Designing a minibinder against an ESAT-6-like protein

A lone tryptophan sits in a loop beside the helices of the target, a bacterial ESAT-6-like protein. From there a long, largely nonpolar surface runs along those helices, and a 94-residue minibinder lays its own second and third helices against it. All structures and binding effects described here are computed, and none has been measured.

Target sequence: MEGNLLVTPEKLTETSGQFSTCMNQVQTLTSNMMELIRGMSSFWEGEAASAYLNKFNELEDDIQRIHTMINEHVKDLEEMATIYKNAETRSQDIAMELRGDVL

Starting binder sequence: SDDDDDDDDDDDKEKLKKIVKKLKKLIKKFEGSTLKELIADYEEIKELFEEIKENGDTELAEKLFKMIEKLLERIIKEALKTLEQPKEVIEENN

Predicted structure:
């Protein structure tokens, strides 16, 4: 089944949609977790709480990098889908011109 | 305020043990969860946060931070897993 790695604009658009869904899910979960972390400052303060907040800053940086990676993949897939769609349209236009002009 | 006796301490200990059990169950449940399942399970995490906030216990807060850290690592792992799926679509020979 590996022989069907055909790249089509439709497959690229579907894959881009999957990446966008993943990006939305990551953003939602991260935002929810950070709200919980900030809400804890209402009842937990001190050096231990500060140490954990620093840890979450490091995790937030990791999550931001993943968000950037997902966004770059979405952009790349959308650009590839446009390129392939234009190539398919141009091939169809050439075929129609040949039919009307040359026989 | 005459009510700073040991009875409050014992009740808080029992609540704490129940909350810790809930935390451990959630952590195990979430180890295999997808991003979609984690979003649906967030309400359970929020309920547990409200219980910990009501008790105001710093040990519970530390355990909750540890659970959230593990959940964030899980989110990262599931996002990376999703990013690996398109290799079957993108690694087309042009």
């Amino acid at each position: 089944m590996e022989g069907n790695l055909l790249v089509t604009p439709e497959k690229l658009t579907e894959t881009s949609g999957q990446f966008s869904t993943c990006m939305n899910q990551v953003q939602t979960l991260t935002s929810n977790m950070m709200e919980l972390i900030r809400g804890m400052s209402s009842f937990w303060e001190g050096e231990a709480a500060s140490a954990y907040l620093n840890k979450f800053n490091e995790l937030e940086d990791d999550i931001q990098r993943i968000h950037t990676m997902i966004n770059e993949h979405v952009k790349d897939l959308e650009e590839m889908a446009t390129i392939y769609k234009n190539a398919e349209t141009r091939s169809q236009d050439i075929a129609m011109e040949l039919r009307g002009d040359v026989l | 305020s005459d009510d700073d006796d040991d009875d409050d301490d014992d009740d808080d200990k029992e609540k704490l043990k129940k909350i810790v059990k809930k935390l451990k169950k959630l952590i195990k449940k979430f180890e295999g969860s997808t991003l979609k399942e984690l979003i649906a399970d967030y309400e359970e995490i929020k309920e547990l946060f409200e219980e910990i906030k009501e008790n105001g216990d710093t040990e519970l807060a530390e355990k909750l931070f540890k659970m959230i850290e593990k959940l964030l690592e899980r989110i990262i792992k599931e996002a990376l897993k999703t990013l690996e799926q398109p290799k079957e679509v993108i690694e087309e020979n042009n």

Every substitution is made in the binder. Each mutant is built from and compared with the baseline, meaning the best design so far.

Binder F65, in helix 3, nestles among target I37, M40, W44, Y52 and F56. Does F65W compromise predicted binding relative to the starting design?

Result: Yes, it is predicted to compromise binding, so F65 stays. The mutant has no reliably modelled position on the target, which leaves its contacts unknown. Tryptophan keeps the aromatic character, but its larger ring may not fit among these neighbours.

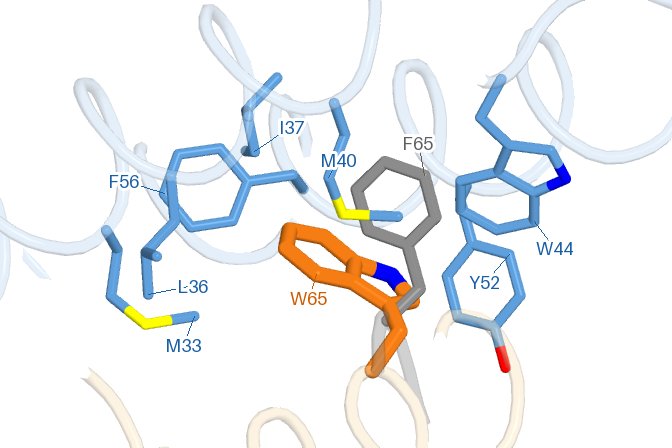
F65W, with the old side chain in gray, the new one in orange, and target residues including I37, M40, W44, Y52 and F56 in blue. In every panel, a dashed line is a polar contact in that particular model; some don't hold up in repeat predictions, and the text doesn't count them.

Binder K53, in helix 2, lies against target F43. Would the K53V mutant bind better or worse than the baseline?

Result: Worse, by prediction, and the substitution is dropped. No dependable pose emerges. Lysine has a long hydrocarbon stem that can rest on an aromatic ring; valine may fall short of it, and is also less suited to a helix.

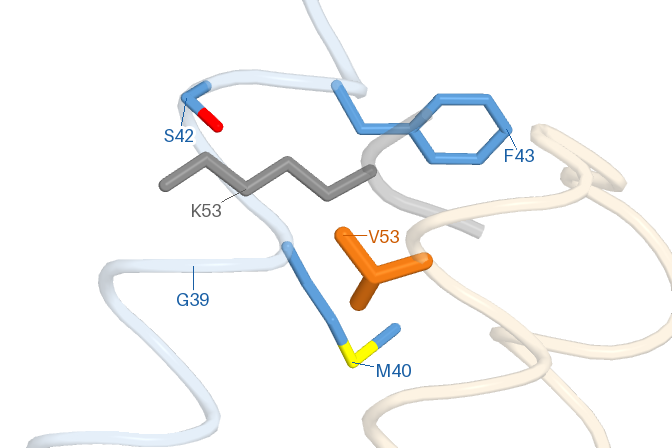
K53V beside target G39, M40, S42 and F43.

F65R puts arginine in place of the ring that touches target I37, M40, W44, Y52 and F56. Is it true, as a colleague suggests, that this mutant binds more poorly?

Result: Yes, the prediction agrees, and the baseline is unchanged. The complex cannot be modelled with confidence. A long, charged side chain is probably costly to bury in such nonpolar surroundings.

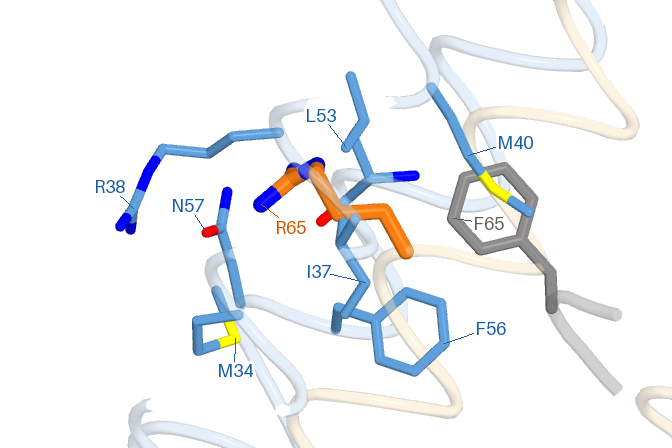
F65R laid onto the earlier design's pose, near target I37, M40, L53 and F56.

In helix 3, binder T58 touches target W44, while binder F65 fills the nonpolar patch next to it. If the baseline acquires both T58G and F65T, which way does binding move?

Result: Upward, according to the prediction, and both substitutions are carried forward. G58 makes a backbone hydrogen bond to target W44, and T65 keeps target I37, W44, Y52 and F56 while giving up M40. Binder L72 also gains target T30. Smaller residues may let helix 3 settle more closely, but neither substitution can be credited alone.

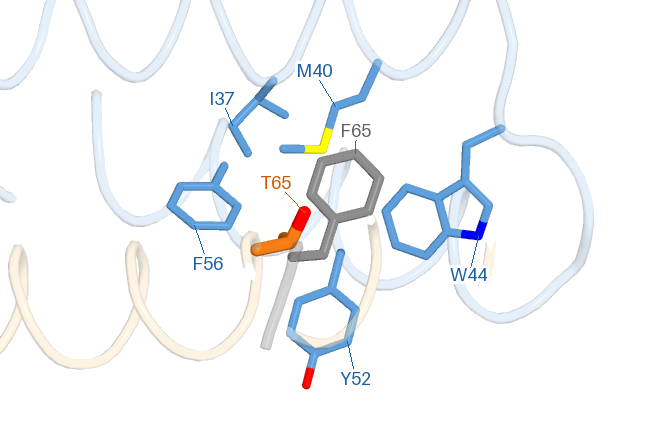
F65T among target I37, M40, W44, Y52 and F56.

Binder E69, in helix 3, touches target K55 and F56 and forms a salt bridge with that lysine. Does E69L weaken binding relative to the new baseline?

Result: No, it is a predicted improvement, and it is kept. L69 meets target Y52, K55, F56 and L59. The binder shifts, with its E62 gaining a hydrogen bond to target Y52 and several packing contacts changing elsewhere. Covering this mostly nonpolar patch seems to be worth more than the salt bridge.

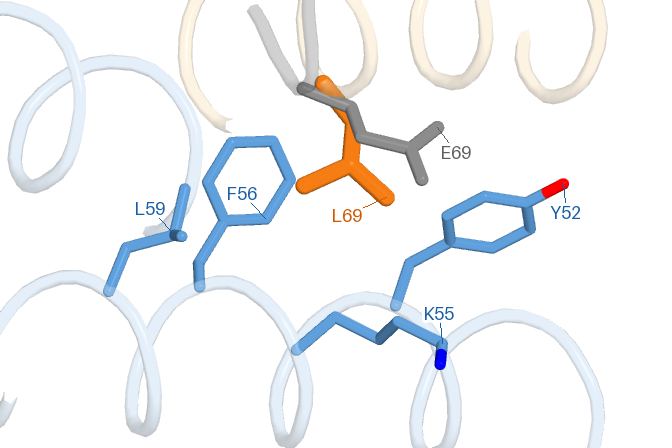
E69L with target Y52, K55, F56 and L59.

One turn along helix 3, binder L72 rests on target L29 and F56. Would the L72Y mutant hold the target more or less tightly than the baseline?

Result: Far less tightly, as computed, so leucine remains. With no trustworthy pose there are no new contacts to read. A plausible explanation is that the middle of the interface lacks room for the ring or a partner for its hydroxyl.

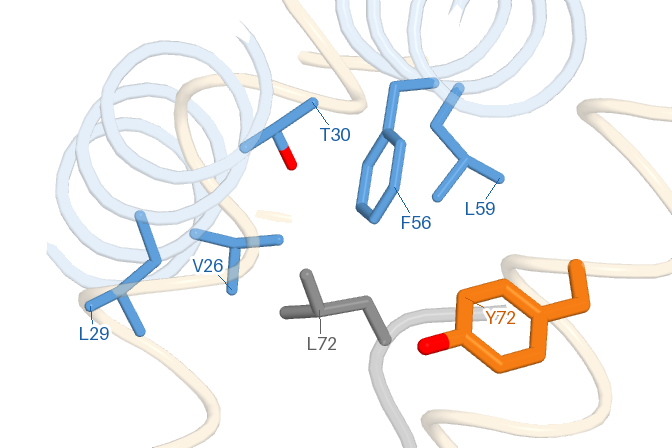
L72Y laid onto the earlier design's pose, with target V26, L29, T30, F56 and L59.

Binder P86, toward the end of helix 3, has no consistent contact with the target in this baseline. Is a colleague correct to expect poorer binding from P86S?

Result: No, predicted binding is stronger, and P86S joins the baseline. S86 touches target F19 and H73 and hydrogen bonds to the histidine. The pose moves again, with binder L35 trading target C22 for Q25 and L29. The new bond may help, as may the removal of proline, which cannot donate the backbone hydrogen bond that a regular helix needs.

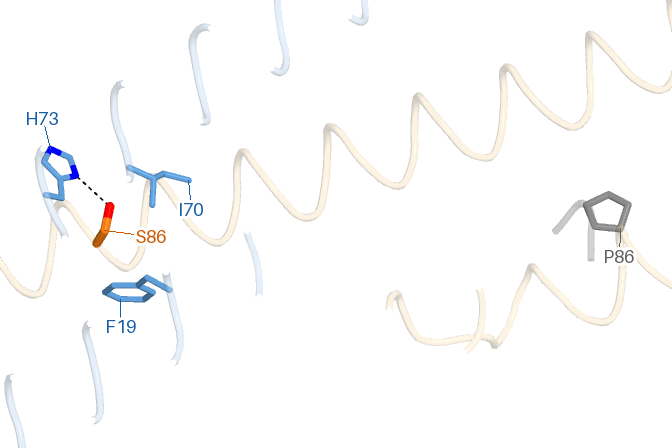
P86S near target F19, I70 and H73, with the old binder laid onto the new pose.

Binder L83, in helix 3, sits against target I66, M69 and I70. Supposing the baseline takes on L83H, where does binding go?

Result: Downward, in the prediction, and L83 is retained. H83 still reaches target M69 and I70 but loses I66, while binder L64 picks up target M40. The polar ring is probably a poorer match than leucine for these greasy side chains.

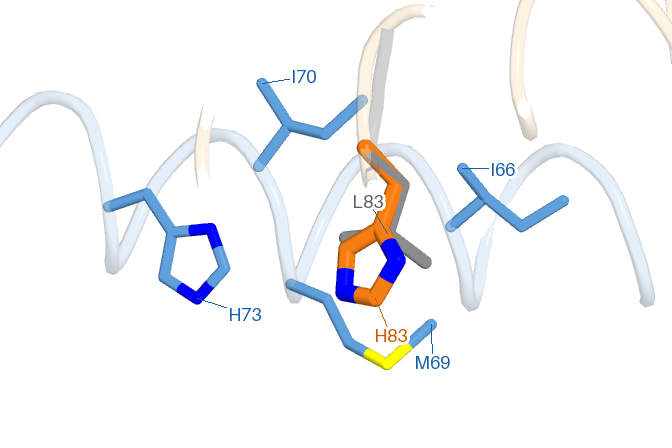
L83H beside target I66, M69, I70 and H73.

Binder E62, early in helix 3, leans on target W44 and Y52 and hydrogen bonds to the tyrosine. Does E62R compromise binding?

Result: Yes, modelled binding suffers, and the mutant is set aside. R62 only grazes target Y52, with the hydrogen bond and the W44 contact gone, and binder F49 loses target F43. Glutamate's length and ability to accept a hydrogen bond appear to suit this spot, and contacts gained elsewhere do not compensate.

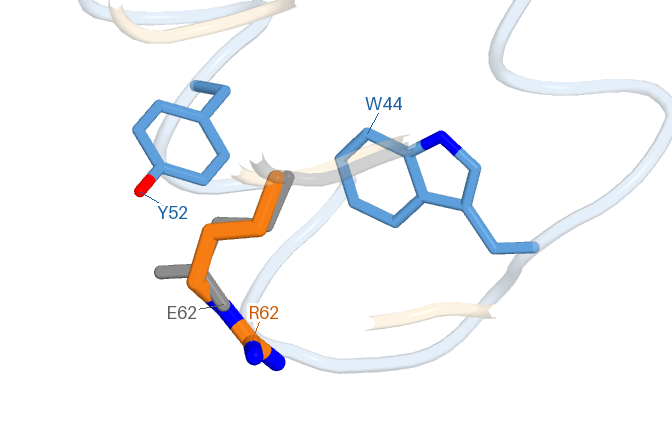
E62R with target W44 and Y52.

In helix 3, binder L69 now touches only target F56, and binder I90 lies against target H73, D76, L77 and M80. Would a mutant carrying both L69A and I90Q bind better or worse?

Result: It is predicted to bind far worse, and neither substitution is kept. A69 still touches target F56, whereas Q90 loses target L77 and merely brushes H73, D76 and M80. Binder A79 also loses target V26 and I66. Reduced nonpolar packing is a likely cause, though the share due to each substitution is unknown.

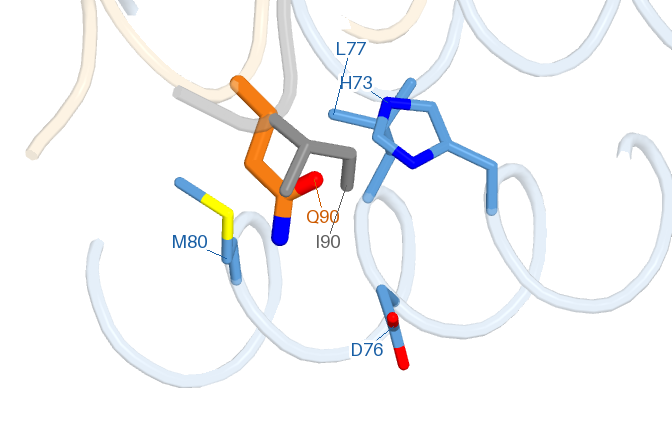
I90Q with target H73, D76, L77 and M80.

Binder A79, in helix 3, faces target V26 and I66. Is it true that the A79M mutant binds more poorly than the baseline?

Result: Yes, computed binding is poorer, so alanine stays. M79 adds target M23, I63 and H67, but binder L35 loses target Q25 and L29, and binder Y42 loses its hydrogen bond to target E35. The longer side chain may gain its contacts at the price of unseating helix 2.

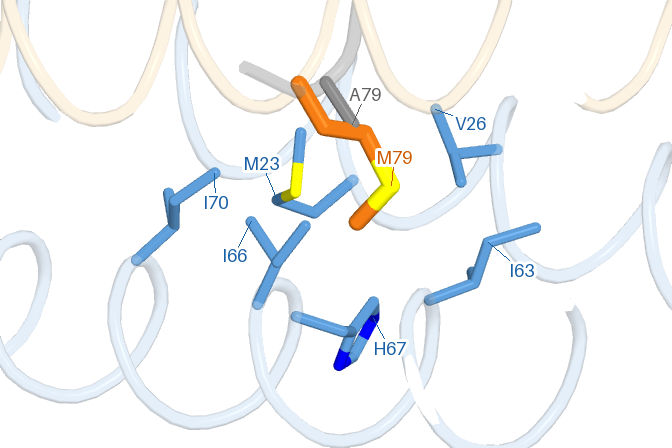
A79M among target M23, V26, I63, I66, H67 and I70.

Binder Q85, in helix 3, touches target F19. If Q85I is introduced, in which direction does binding move?

Result: Downward, by prediction, and Q85 remains. I85 still touches target F19, and the binder gains packing on target M33 and M40 while its Y42 loses the bond to target E35. These contacts do not clearly explain the decline.

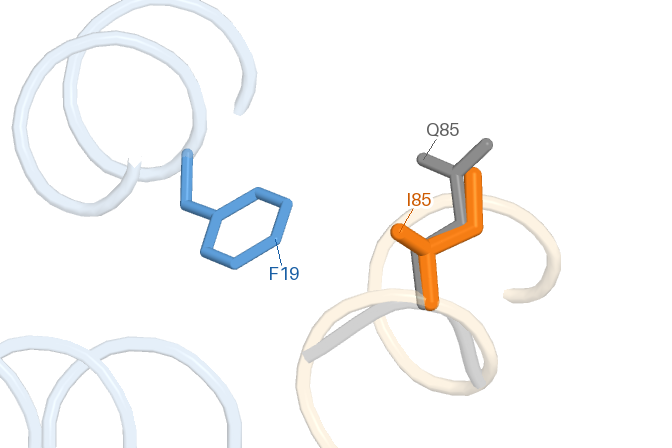
Q85I beside target F19.

Binder Y42, in helix 2, lies on target N32, M33 and L36, with hydrogen bonds to target E35 and the backbone of N32. Does Y42L impair binding?

Result: No, its predicted binding about matches the baseline, which stays as it is. L42 touches target L29 and N32, and binder K46 gains a hydrogen bond to target N32. The tyrosine's interactions seem replaceable, perhaps because these new contacts offset their loss.

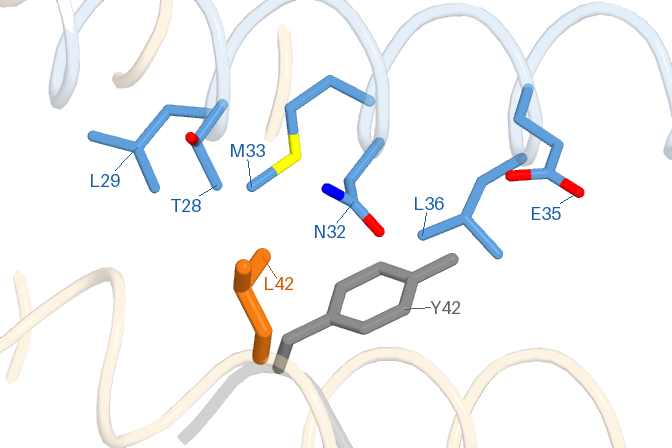
Y42L with target L29, N32, M33, E35 and L36.

Binder L35, in helix 2, rests against target Q25 and L29. Would the L35Y mutant bind more or less strongly than the baseline?

Result: Far less strongly, as modelled, and it is discarded. Y35 reaches target C22, Q25 and V26 but leaves L29. Farther along, binder Y42 loses its bond to target E35, and binder F49 loses target G39 and F43. This suggests that extra bulk here disturbs the seating of much of helix 2.

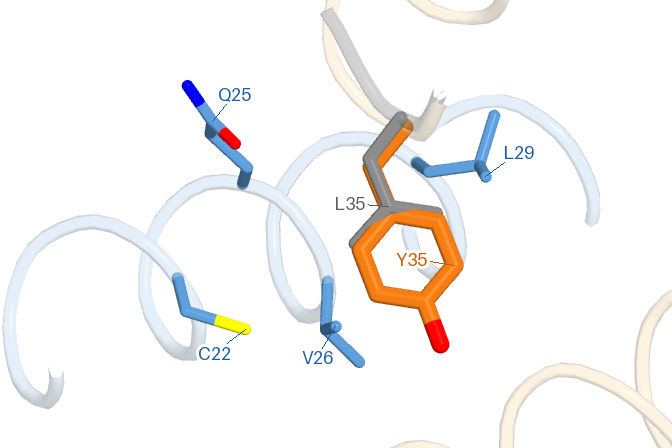
L35Y near target C22, Q25, V26 and L29.

Binder L71, in helix 3, makes only glancing contact with target M33. A colleague thinks L71A weakens binding; is that so?

Result: Yes, the prediction sides with the colleague, and L71 stays. A71 has no lasting target contact, and binder L35, Y42 and F49 lose target Q25, M33 and G39 respectively. Leucine may help by bracing the binder's own helices, a role that target contacts alone would not reveal.

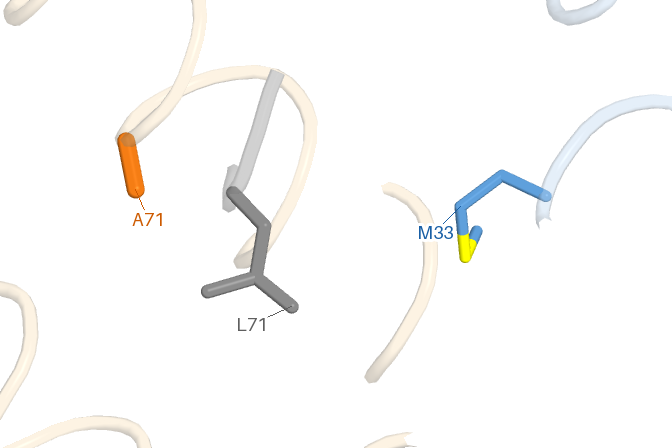
L71A beside target M33.

Y42Q replaces the helix 2 tyrosine that touches target N32, M33 and L36 and bonds to target E35 and the N32 backbone. Were the baseline to acquire it, which way would binding move?

Result: Upward, as computed, and Y42Q is adopted. Q42 sits against target L29 and N32 and hydrogen bonds to N32. Binder L64, T65 and L71 gain packing on target M40, I37 and M33 respectively. Leucine reaches the same partners from position 42 without a predicted gain, so glutamine's own hydrogen bond may make the difference.

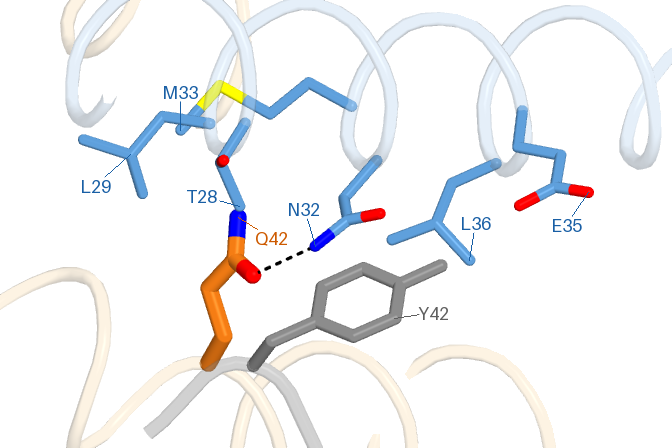
Y42Q with target L29, N32, M33, E35 and L36.

Binder N93, at the tip of helix 3, makes a backbone hydrogen bond to target Y84. Does N93H compromise binding relative to the baseline?

Result: No, predicted binding is about the same, and N93 is retained. H93 touches target V7, L12, M80 and Y84, but the hydrogen bond is gone, and binder L71 and I75 lose target M33. The gains and losses may simply cancel.

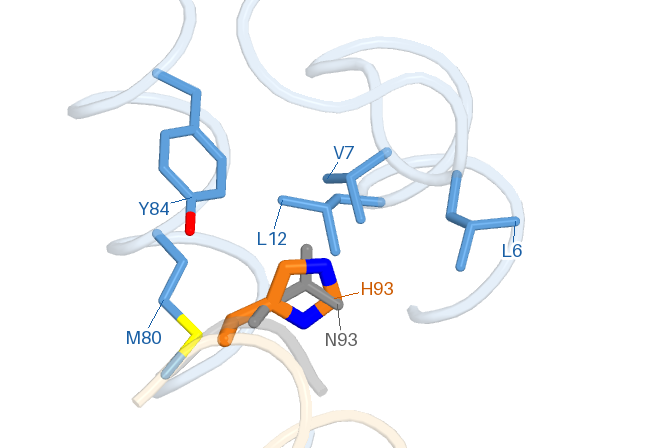
N93H among target L6, V7, L12, M80 and Y84.

The best design overall carries Y42Q, T58G, F65T, E69L and P86S. It is predicted to bind far better than the starting design, and its interface is modelled with confidence.

Final binder sequence: SDDDDDDDDDDDKEKLKKIVKKLKKLIKKFEGSTLKELIADQEEIKELFEEIKENGDGELAEKLTKMILKLLERIIKEALKTLEQSKEVIEENN

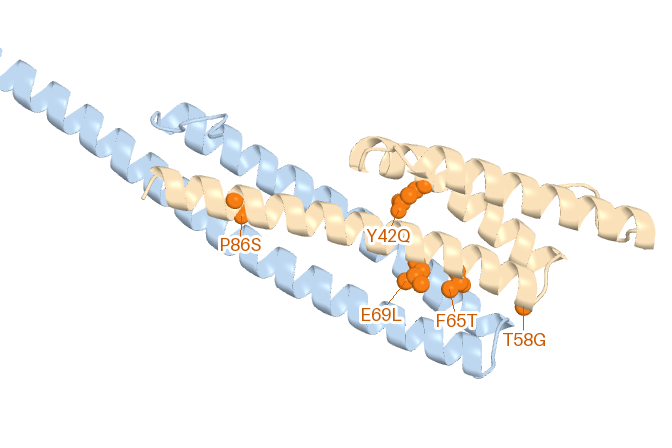
The final complex, with the target in pale blue, the binder in pale orange, and side chains that differ from the start as orange spheres.

For this target, the predictions favor a long aliphatic stripe on binder helix 3. Binder I68, L69, L72, I75 and I76 cover the target's central surface around M33, F56, L59 and I63, and binder L83 and I90 extend the stripe to target I70 and L77. Helix 2 supports it, with binder L35 on target Q25 and L29, and binder F49 and K53 on target F43. Small residues are favored at binder position 79 and, as a pair, at positions 58 and 65 near target W44.

Polar side chains are favored where they meet a suitable partner: binder Q42 with target N32, binder E62 with target Y52, and binder S86 with target H73. On the binder, the predictions argue against larger aromatics at 35, 65 and 72, arginine at 62 or 65, histidine at 83, isoleucine at 85, proline at 86, shortening K53 or L71, and combining L69A with I90Q. Overall, they appear to reward side chains that let both helices lie against the target more than side chains that simply touch more of it.